# Nanobody variants against an ArnR1-like winged helix-turn-helix domain-containing protein

Target, from Betaproteobacteria: MIDDDRKRRNSLLASLAFAGGASVARELRDELESVHNVPATLDRVRADLRVLADIGALRLEGDRVMLTAEGREHVDRLRALF

Starting nanobody (the binder), numbered sequentially: QVQLQESGGGSVQPGGSLTLSCAASGYDSSHDIIGWFRQAPGKENEGVAAITNPLQLFTYADSVKGRFTISRDNAKDTVYLRMNSLKPEDTAIYYCASSDTPAPDQPEIDYWGQGTQVTVSS

All structures and effects here were computed, by predicting each complex and assessing its interface, and none was measured.

## Lys31, His54 and Ile58

With lysine in place of His31, histidine in place of Pro54 and isoleucine in place of Phe58, the binder's predicted hold on the target loosened sharply. No reliable pose emerged. Originally, CDR1's His31 made a backbone hydrogen bond to target Arg77, while in CDR2 Pro54 touched target His74 and Phe58 lay against target Arg6, Lys7 and Asn10.

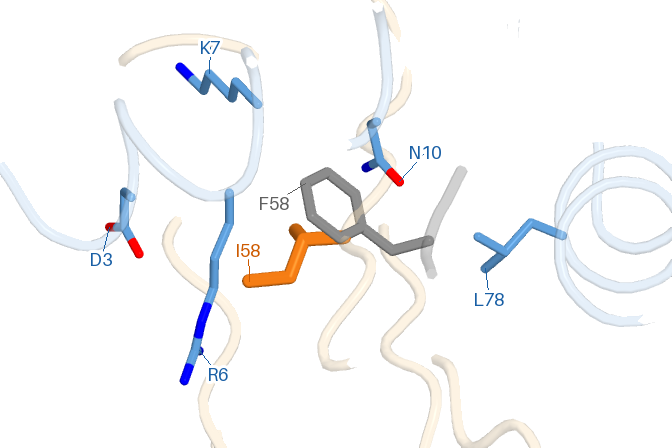
Isoleucine (orange) in place of Phe58 (gray), with target Arg6, Lys7 and Asn10 (blue). Only one of the repeated predictions is pictured each time, with dashes for its possible hydrogen bonds; the discussion ignores those that don't recur across predictions.

## Lys51, Ile55 and Phe57

The variant with lysine in place of Ile51, isoleucine in place of Leu55 and phenylalanine in place of Leu57 was predicted to bind far less strongly. It could not be placed confidently. Both leucines had packed against target His74, whereas Ile51 was marginal to the interface, and the mutations' effects could not be separated.

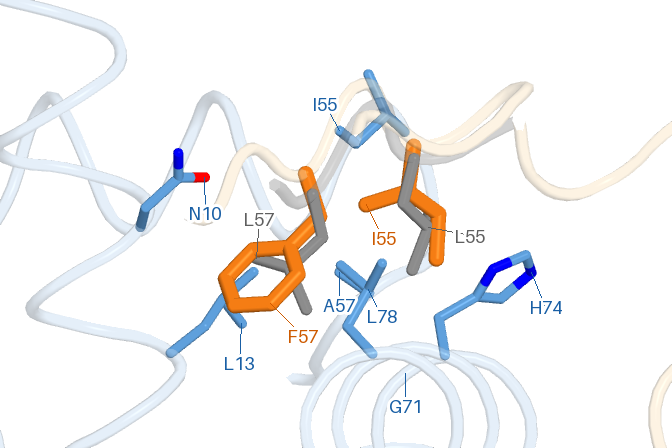
Isoleucine in place of Leu55 and phenylalanine in place of Leu57, with target Leu13, Ile55 and His74.

## Lys54, Phe55 and Gly102

Carrying lysine in place of Pro54, phenylalanine in place of Leu55 and glycine in place of Pro102, the binder was expected to be much weaker than the working design, still the starting sequence. Its pose was uncertain. Pro102 in CDR3 had only grazed the target, but Pro54 and Leu55 had both met target His74. Proline restricts the backbone, so losing Pro54 may have unsettled CDR2.

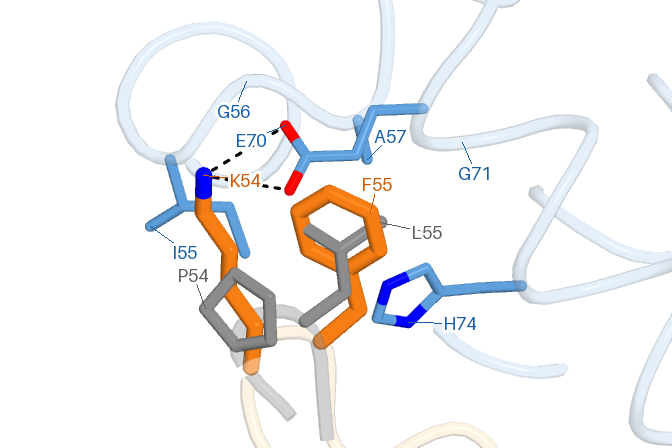
Lysine in place of Pro54 and phenylalanine in place of Leu55, with target Ile55, Glu70 and His74.

## Leu54, Phe55 and Pro109

Leucine in place of Pro54, phenylalanine in place of Leu55 and proline in place of Ile109 sent predicted binding far down. Again there was no dependable pose. Besides altering the same CDR2 pair, this variant removed the CDR3 isoleucine that had covered target Leu81.

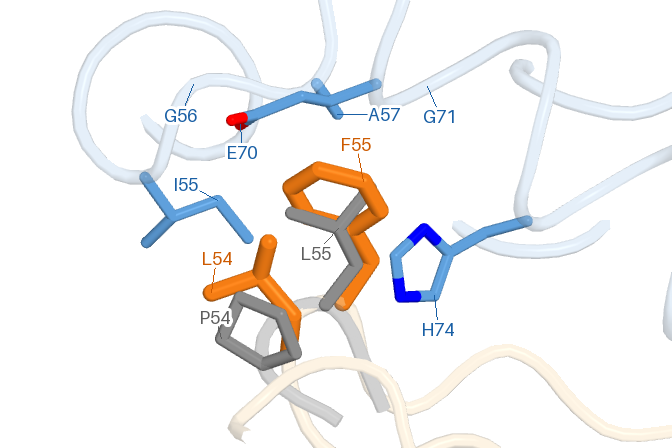
Leucine in place of Pro54 and phenylalanine in place of Leu55, with target Ile55, Glu70 and His74.

## Gln58 and His102

Glutamine in place of Phe58 with histidine in place of Pro102 was a large predicted loss for binding. The complex could not be modelled confidently. Phe58 was the likelier cause, since its ring had offered the long side chains of target Arg6 and Lys7 a flat surface that glutamine lacks.

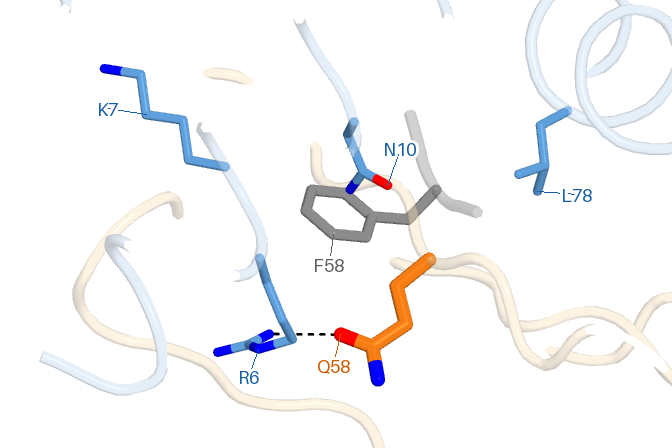
Glutamine in place of Phe58, with target Arg6, Lys7 and Asn10.

## Ala33, Thr57 and Leu58

With alanine in place of Ile33, threonine in place of Leu57 and leucine in place of Phe58, the modelled hold loosened greatly. No convincing pose remained. All three mutations shrank hydrophobic contact residues: CDR1's Ile33 had covered target Arg77, Leu78 and Leu81, and Leu57 had reached target Leu13, His74 and Val75.

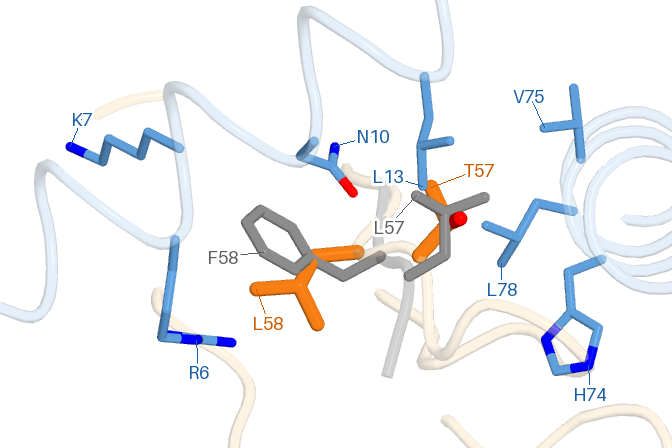
Threonine in place of Leu57 and leucine in place of Phe58, overlaid on the earlier design's pose, with target Arg6, Leu13 and Val75.

## Phe57, His99 and Met101

The variant with phenylalanine in place of Leu57, histidine in place of Ser99 and methionine in place of Thr101 was predicted to bind more strongly, and became the working design. Phe57 kept the leucine's contacts and added target Ala57 and Gly71. In CDR3, His99 packed against target Leu81, and Met101 lay along target His74 and Arg77, where threonine had only brushed Arg77. The backbone bonds from binder positions 31 and 99 to that arginine gave way to one from Asp100. The larger side chains plausibly buried more surface, though none could be credited alone.

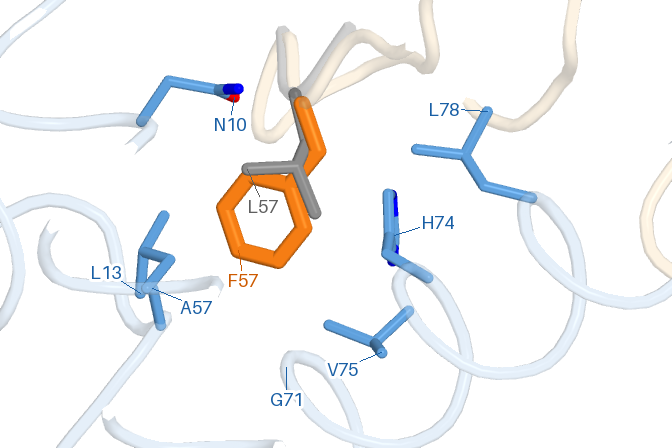
Phenylalanine in place of Leu57, with target Leu13, Ala57, Gly71, His74 and Val75.

## Phe55, Asp56 and Leu57

Carrying phenylalanine in place of Leu55, aspartate in place of Gln56 and leucine in place of Phe57, the binder was predicted to be stronger than the working design, which it replaced. Phe55 added target Gly56 and Gly71 to its contacts; glycines leave room for a ring to lie close. Where glutamine had made no lasting contact, Asp56 formed a salt bridge with target Arg6 and a backbone hydrogen bond to target Asn10. The restored Leu57 exchanged target Ala57 and Gly71 for Asn10 and Leu78. Unlike the earlier Phe55 variants, this one retained Pro54, which may have mattered.

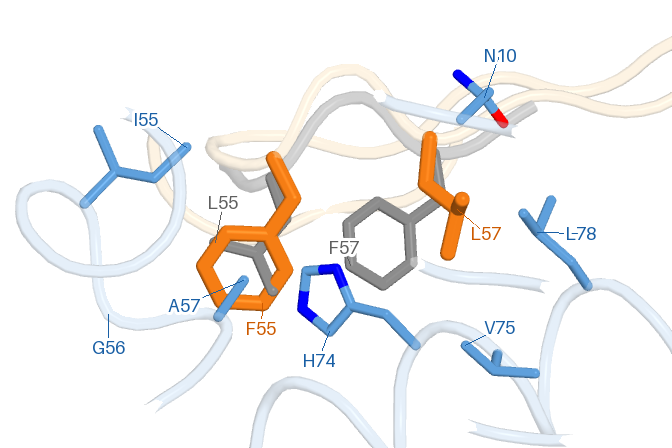
Phenylalanine in place of Leu55 and leucine in place of Phe57, with target Ile55, Gly56, His74 and Leu78.

## Phe52 and Val58

Phenylalanine in place of Thr52 and valine in place of Phe58 lowered predicted binding steeply, leaving no trustworthy pose. CDR2's Thr52 had hydrogen-bonded to target His74, which a phenyl ring cannot do, and valine offered much less surface to target Arg6 and Asn10.

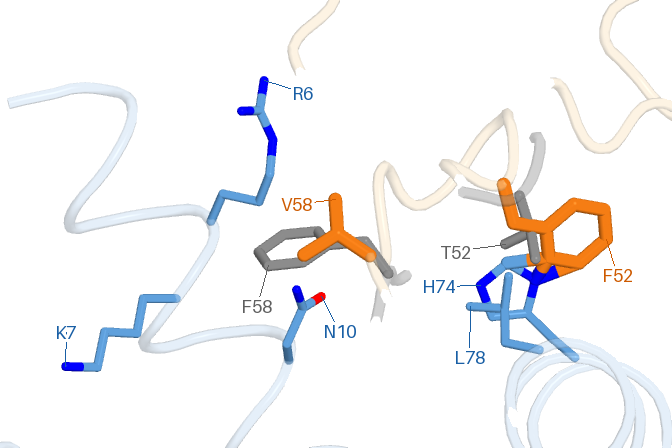
Phenylalanine in place of Thr52 and valine in place of Phe58, with target Arg6, Asn10 and His74.

## Gly56, Ile57 and Arg108

Glycine in place of Asp56, isoleucine in place of Leu57 and arginine in place of Glu108 amounted to a large loss in computed binding. The salt bridge to target Arg6 vanished, and Ile57 kept only target Leu13 and Leu78, suggesting that branching near the backbone fitted poorly. Binder Thr52 also lost target His74, while Arg108 in CDR3 scarcely reached target Leu81.

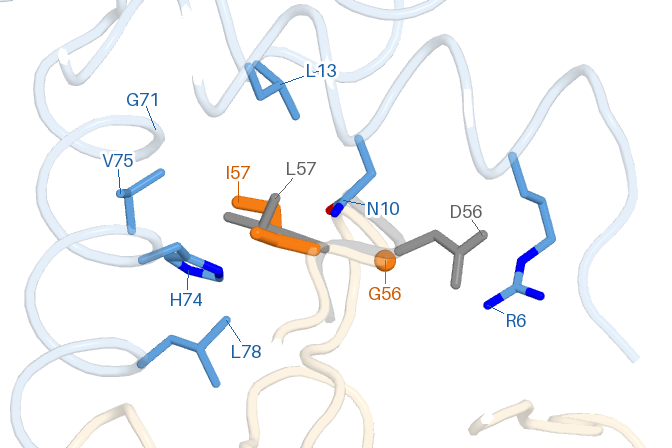
Glycine in place of Asp56 and isoleucine in place of Leu57, with target Arg6, Leu13 and Leu78.

## Met54, Trp58 and Glu59

With methionine in place of Pro54, tryptophan in place of Phe58 and glutamate in place of Thr59, the predicted hold slackened greatly. Yet Met54 packed against target Glu70 and His74, and Trp58 added target Lys7. The cost may have come from Glu59 setting a charge against hydrophobic target Leu78 and Phe82, or from binder Thr52 losing target His74.

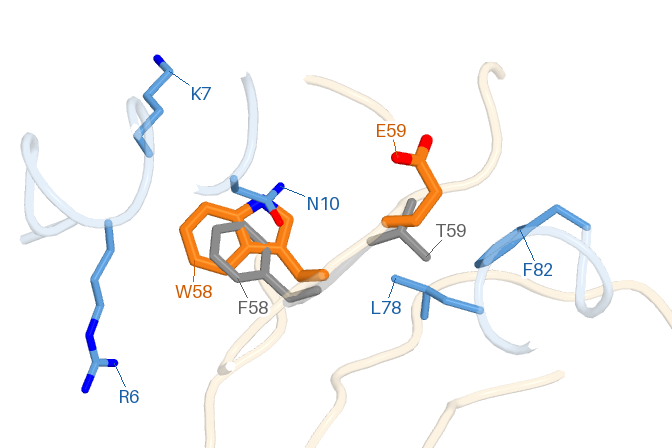
Tryptophan in place of Phe58 and glutamate in place of Thr59, with target Arg6, Lys7, Leu78 and Phe82.

## Tyr31 and Asn102

The variant with tyrosine in place of His31 and asparagine in place of Pro102 was expected to bind about as strongly as the working design, and was not kept. Tyr31 traded a hydrogen bond to target Glu70 for one to Glu73, and packed against Glu73 and His74. Asn102 made no stable contact, and binder Asp56 and Leu57 lost target Asn10, so gains and losses may have cancelled.

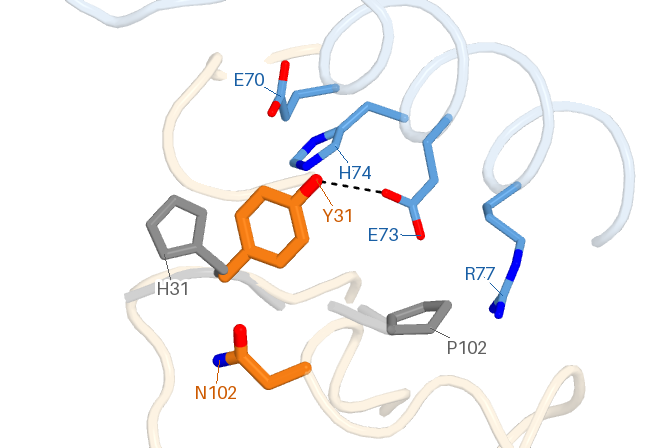
Tyrosine in place of His31 and asparagine in place of Pro102, with target Glu70, Glu73 and His74.

## Val51 and Gly102

Carrying valine in place of Ile51 and glycine in place of Pro102, the binder was predicted to be stronger, and it became the working design. The contacts did not explain this. Val51 skimmed target Arg6 and Leu78 as isoleucine had, Gly102 made no steady contact, and hydrogen bonds to target Glu70 and Asn10 were lost.

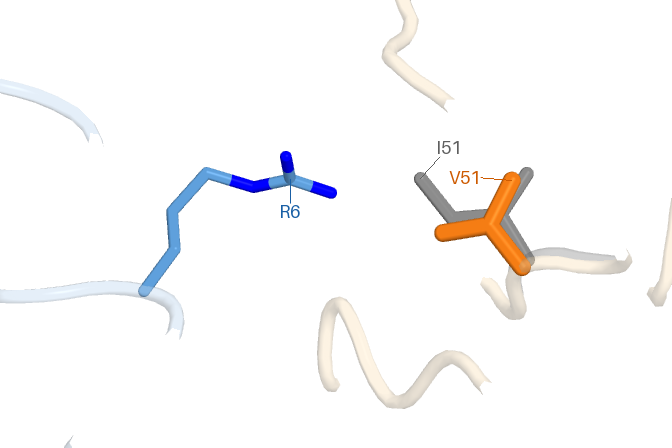
Valine in place of Ile51, with target Arg6.

## Ser52, Lys54 and Phe109

Serine in place of Thr52, lysine in place of Pro54 and phenylalanine in place of Ile109 brought predicted binding down. Ser52 kept the hydrogen bond to target His74 but, lacking threonine's methyl group, lost target Leu78. Lys54 gained a salt bridge to target Glu70. Phe109 still covered target Leu81, but binder Ile33 and Phe37 no longer did, so thinner hydrophobic packing may have outweighed the new charge pair.

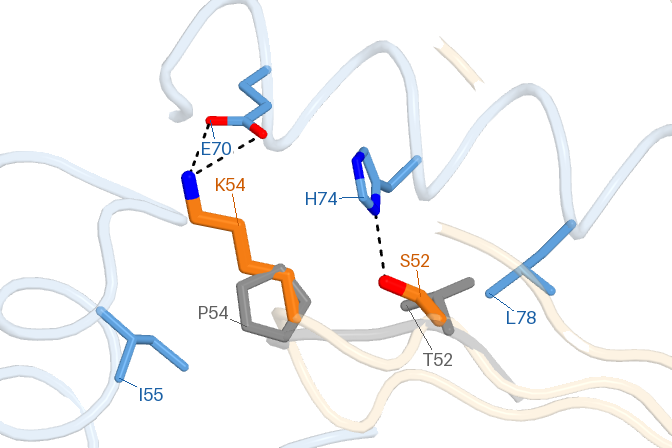
Serine in place of Thr52 and lysine in place of Pro54, with target Glu70, His74 and Leu78.

## Leu32 and Lys110

Leucine in place of Asp32 with lysine in place of Asp110 was a heavy loss for modelled binding. Neither position, in CDR1 and CDR3 respectively, steadily touched the target before or after. Packing against target Arg77, Leu78 and Leu81 diminished elsewhere, suggesting an indirect effect through loop shape or overall charge.

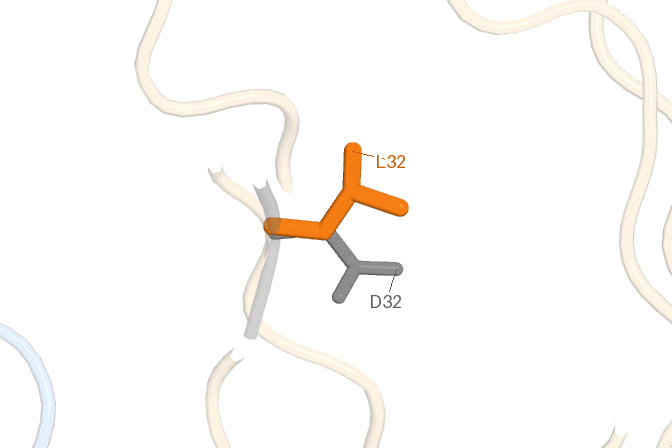
Leucine in place of Asp32, with no target residue near enough to show.

## Thr103, Gly107 and Phe109

With threonine in place of Ala103, glycine in place of Pro107 and phenylalanine in place of Ile109, the predicted hold was essentially unchanged, and the working design stayed. These CDR3 positions kept their roles: 103 stood clear, 107 brushed target Arg77, and 109 packed against target Leu81. Contacts gained and lost elsewhere apparently balanced.

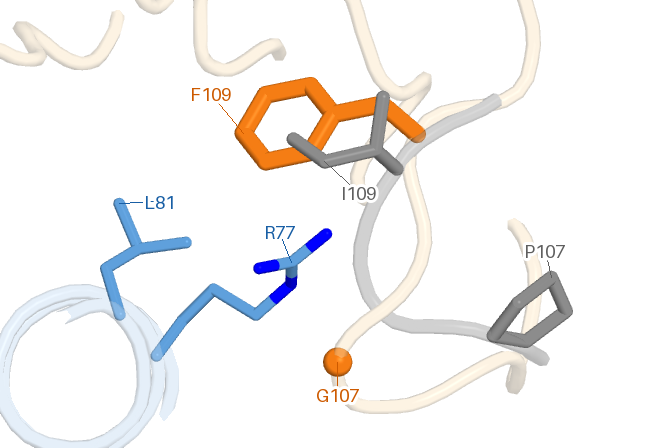
Glycine in place of Pro107 and phenylalanine in place of Ile109, with target Arg77 and Leu81.

## Pro28, Lys54 and Met99

The variant with proline in place of Asp28, lysine in place of Pro54 and methionine in place of His99 was predicted to bind less strongly. CDR1 position 28 remained out of contact, and Lys54 again paired with target Glu70. Met99 gave up histidine's hydrogen bond and packing with target Arg77, while binder Ile33 lost target Leu78 and Leu81.

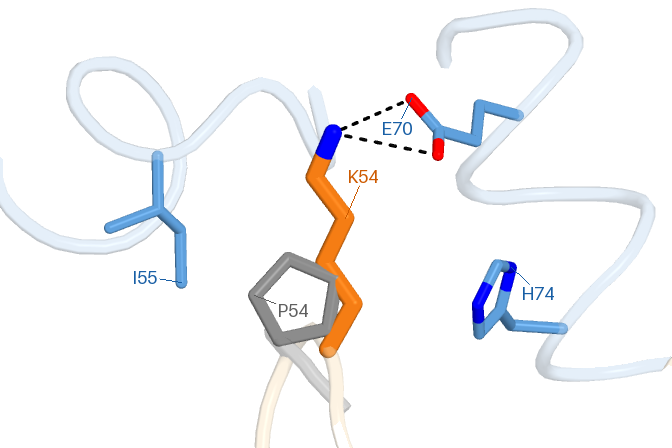
Lysine in place of Pro54, with target Ile55, Glu70 and His74.

## Ala52 and Val57

Carrying alanine in place of Thr52 and valine in place of Leu57, the binder was expected to be far weaker, and had no credible pose. Alanine removed the hydroxyl that had bonded to target His74, and valine was presumably too short for the patch around target Leu13, Val75 and Leu78.

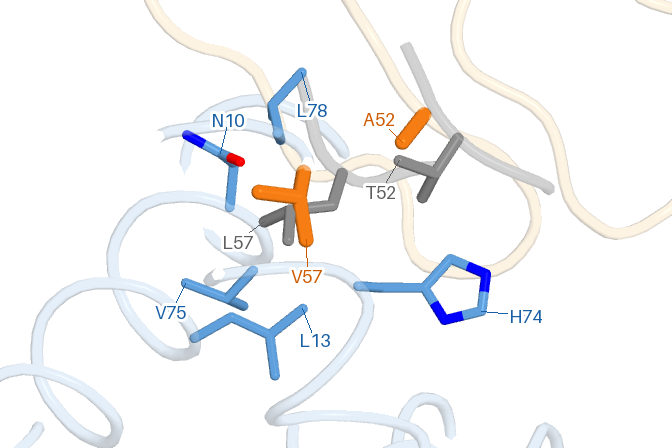
Alanine in place of Thr52 and valine in place of Leu57, with target Leu13, His74, Val75 and Leu78.

## Lys54 and Met99

Lysine in place of Pro54 and methionine in place of His99 reduced predicted binding, so the earlier decline with this pair had not required Pro28. The salt bridge to target Glu70 returned, but Met99 packed against target Leu81 instead of Arg77, and binder Thr52 lost its hydrogen bond to target His74.

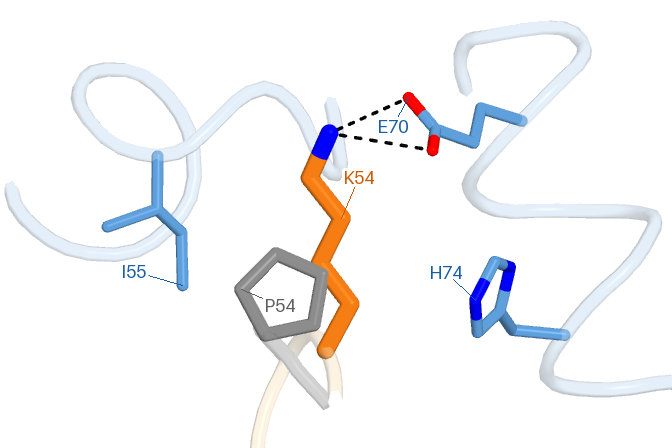
Lysine in place of Pro54, beside target Glu70 and His74.

## What the predictions favored

The best design was the Val51 and Gly102 variant, which also retained Phe55, Asp56, His99 and Met101. It had a confident modelled interface and was predicted to bind far better than the start.

Final sequence: QVQLQESGGGSVQPGGSLTLSCAASGYDSSHDIIGWFRQAPGKENEGVAAVTNPFDLFTYADSVKGRFTISRDNAKDTVYLRMNSLKPEDTAIYYCASHDMGAPDQPEIDYWGQGTQVTVSS

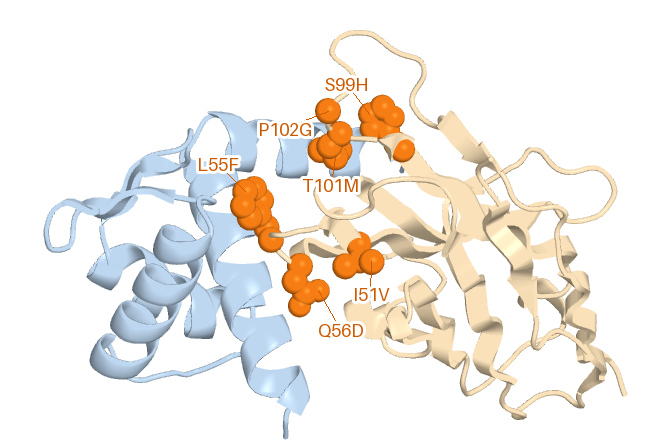
The final complex, with the target pale blue, the binder pale orange and side chains differing from the start as orange spheres.

CDR2 carried much of the interface. The predictions favored threonine at binder position 52 to bond with target His74, a ring at 55 over target Gly56 and Gly71, aspartate at 56 facing target Arg6, leucine or phenylalanine at 57 against target Leu13 and Val75, and phenylalanine at 58 along target Arg6 and Asn10. In CDR3, they favored histidine at 99 and methionine at 101 against target Arg77. Binder Ile33, Phe37, Ala50, Thr59 and Ile109 supplied uncharged cover for target Leu78, Leu81 and Phe82.

The predictions argued against replacing binder Thr52, Pro54 or Phe58, using threonine, valine or isoleucine at 57, putting glutamate at 59, or removing Asp32 and Asp110 together. Because every variant combined mutations, these preferences remained inferences about individual positions.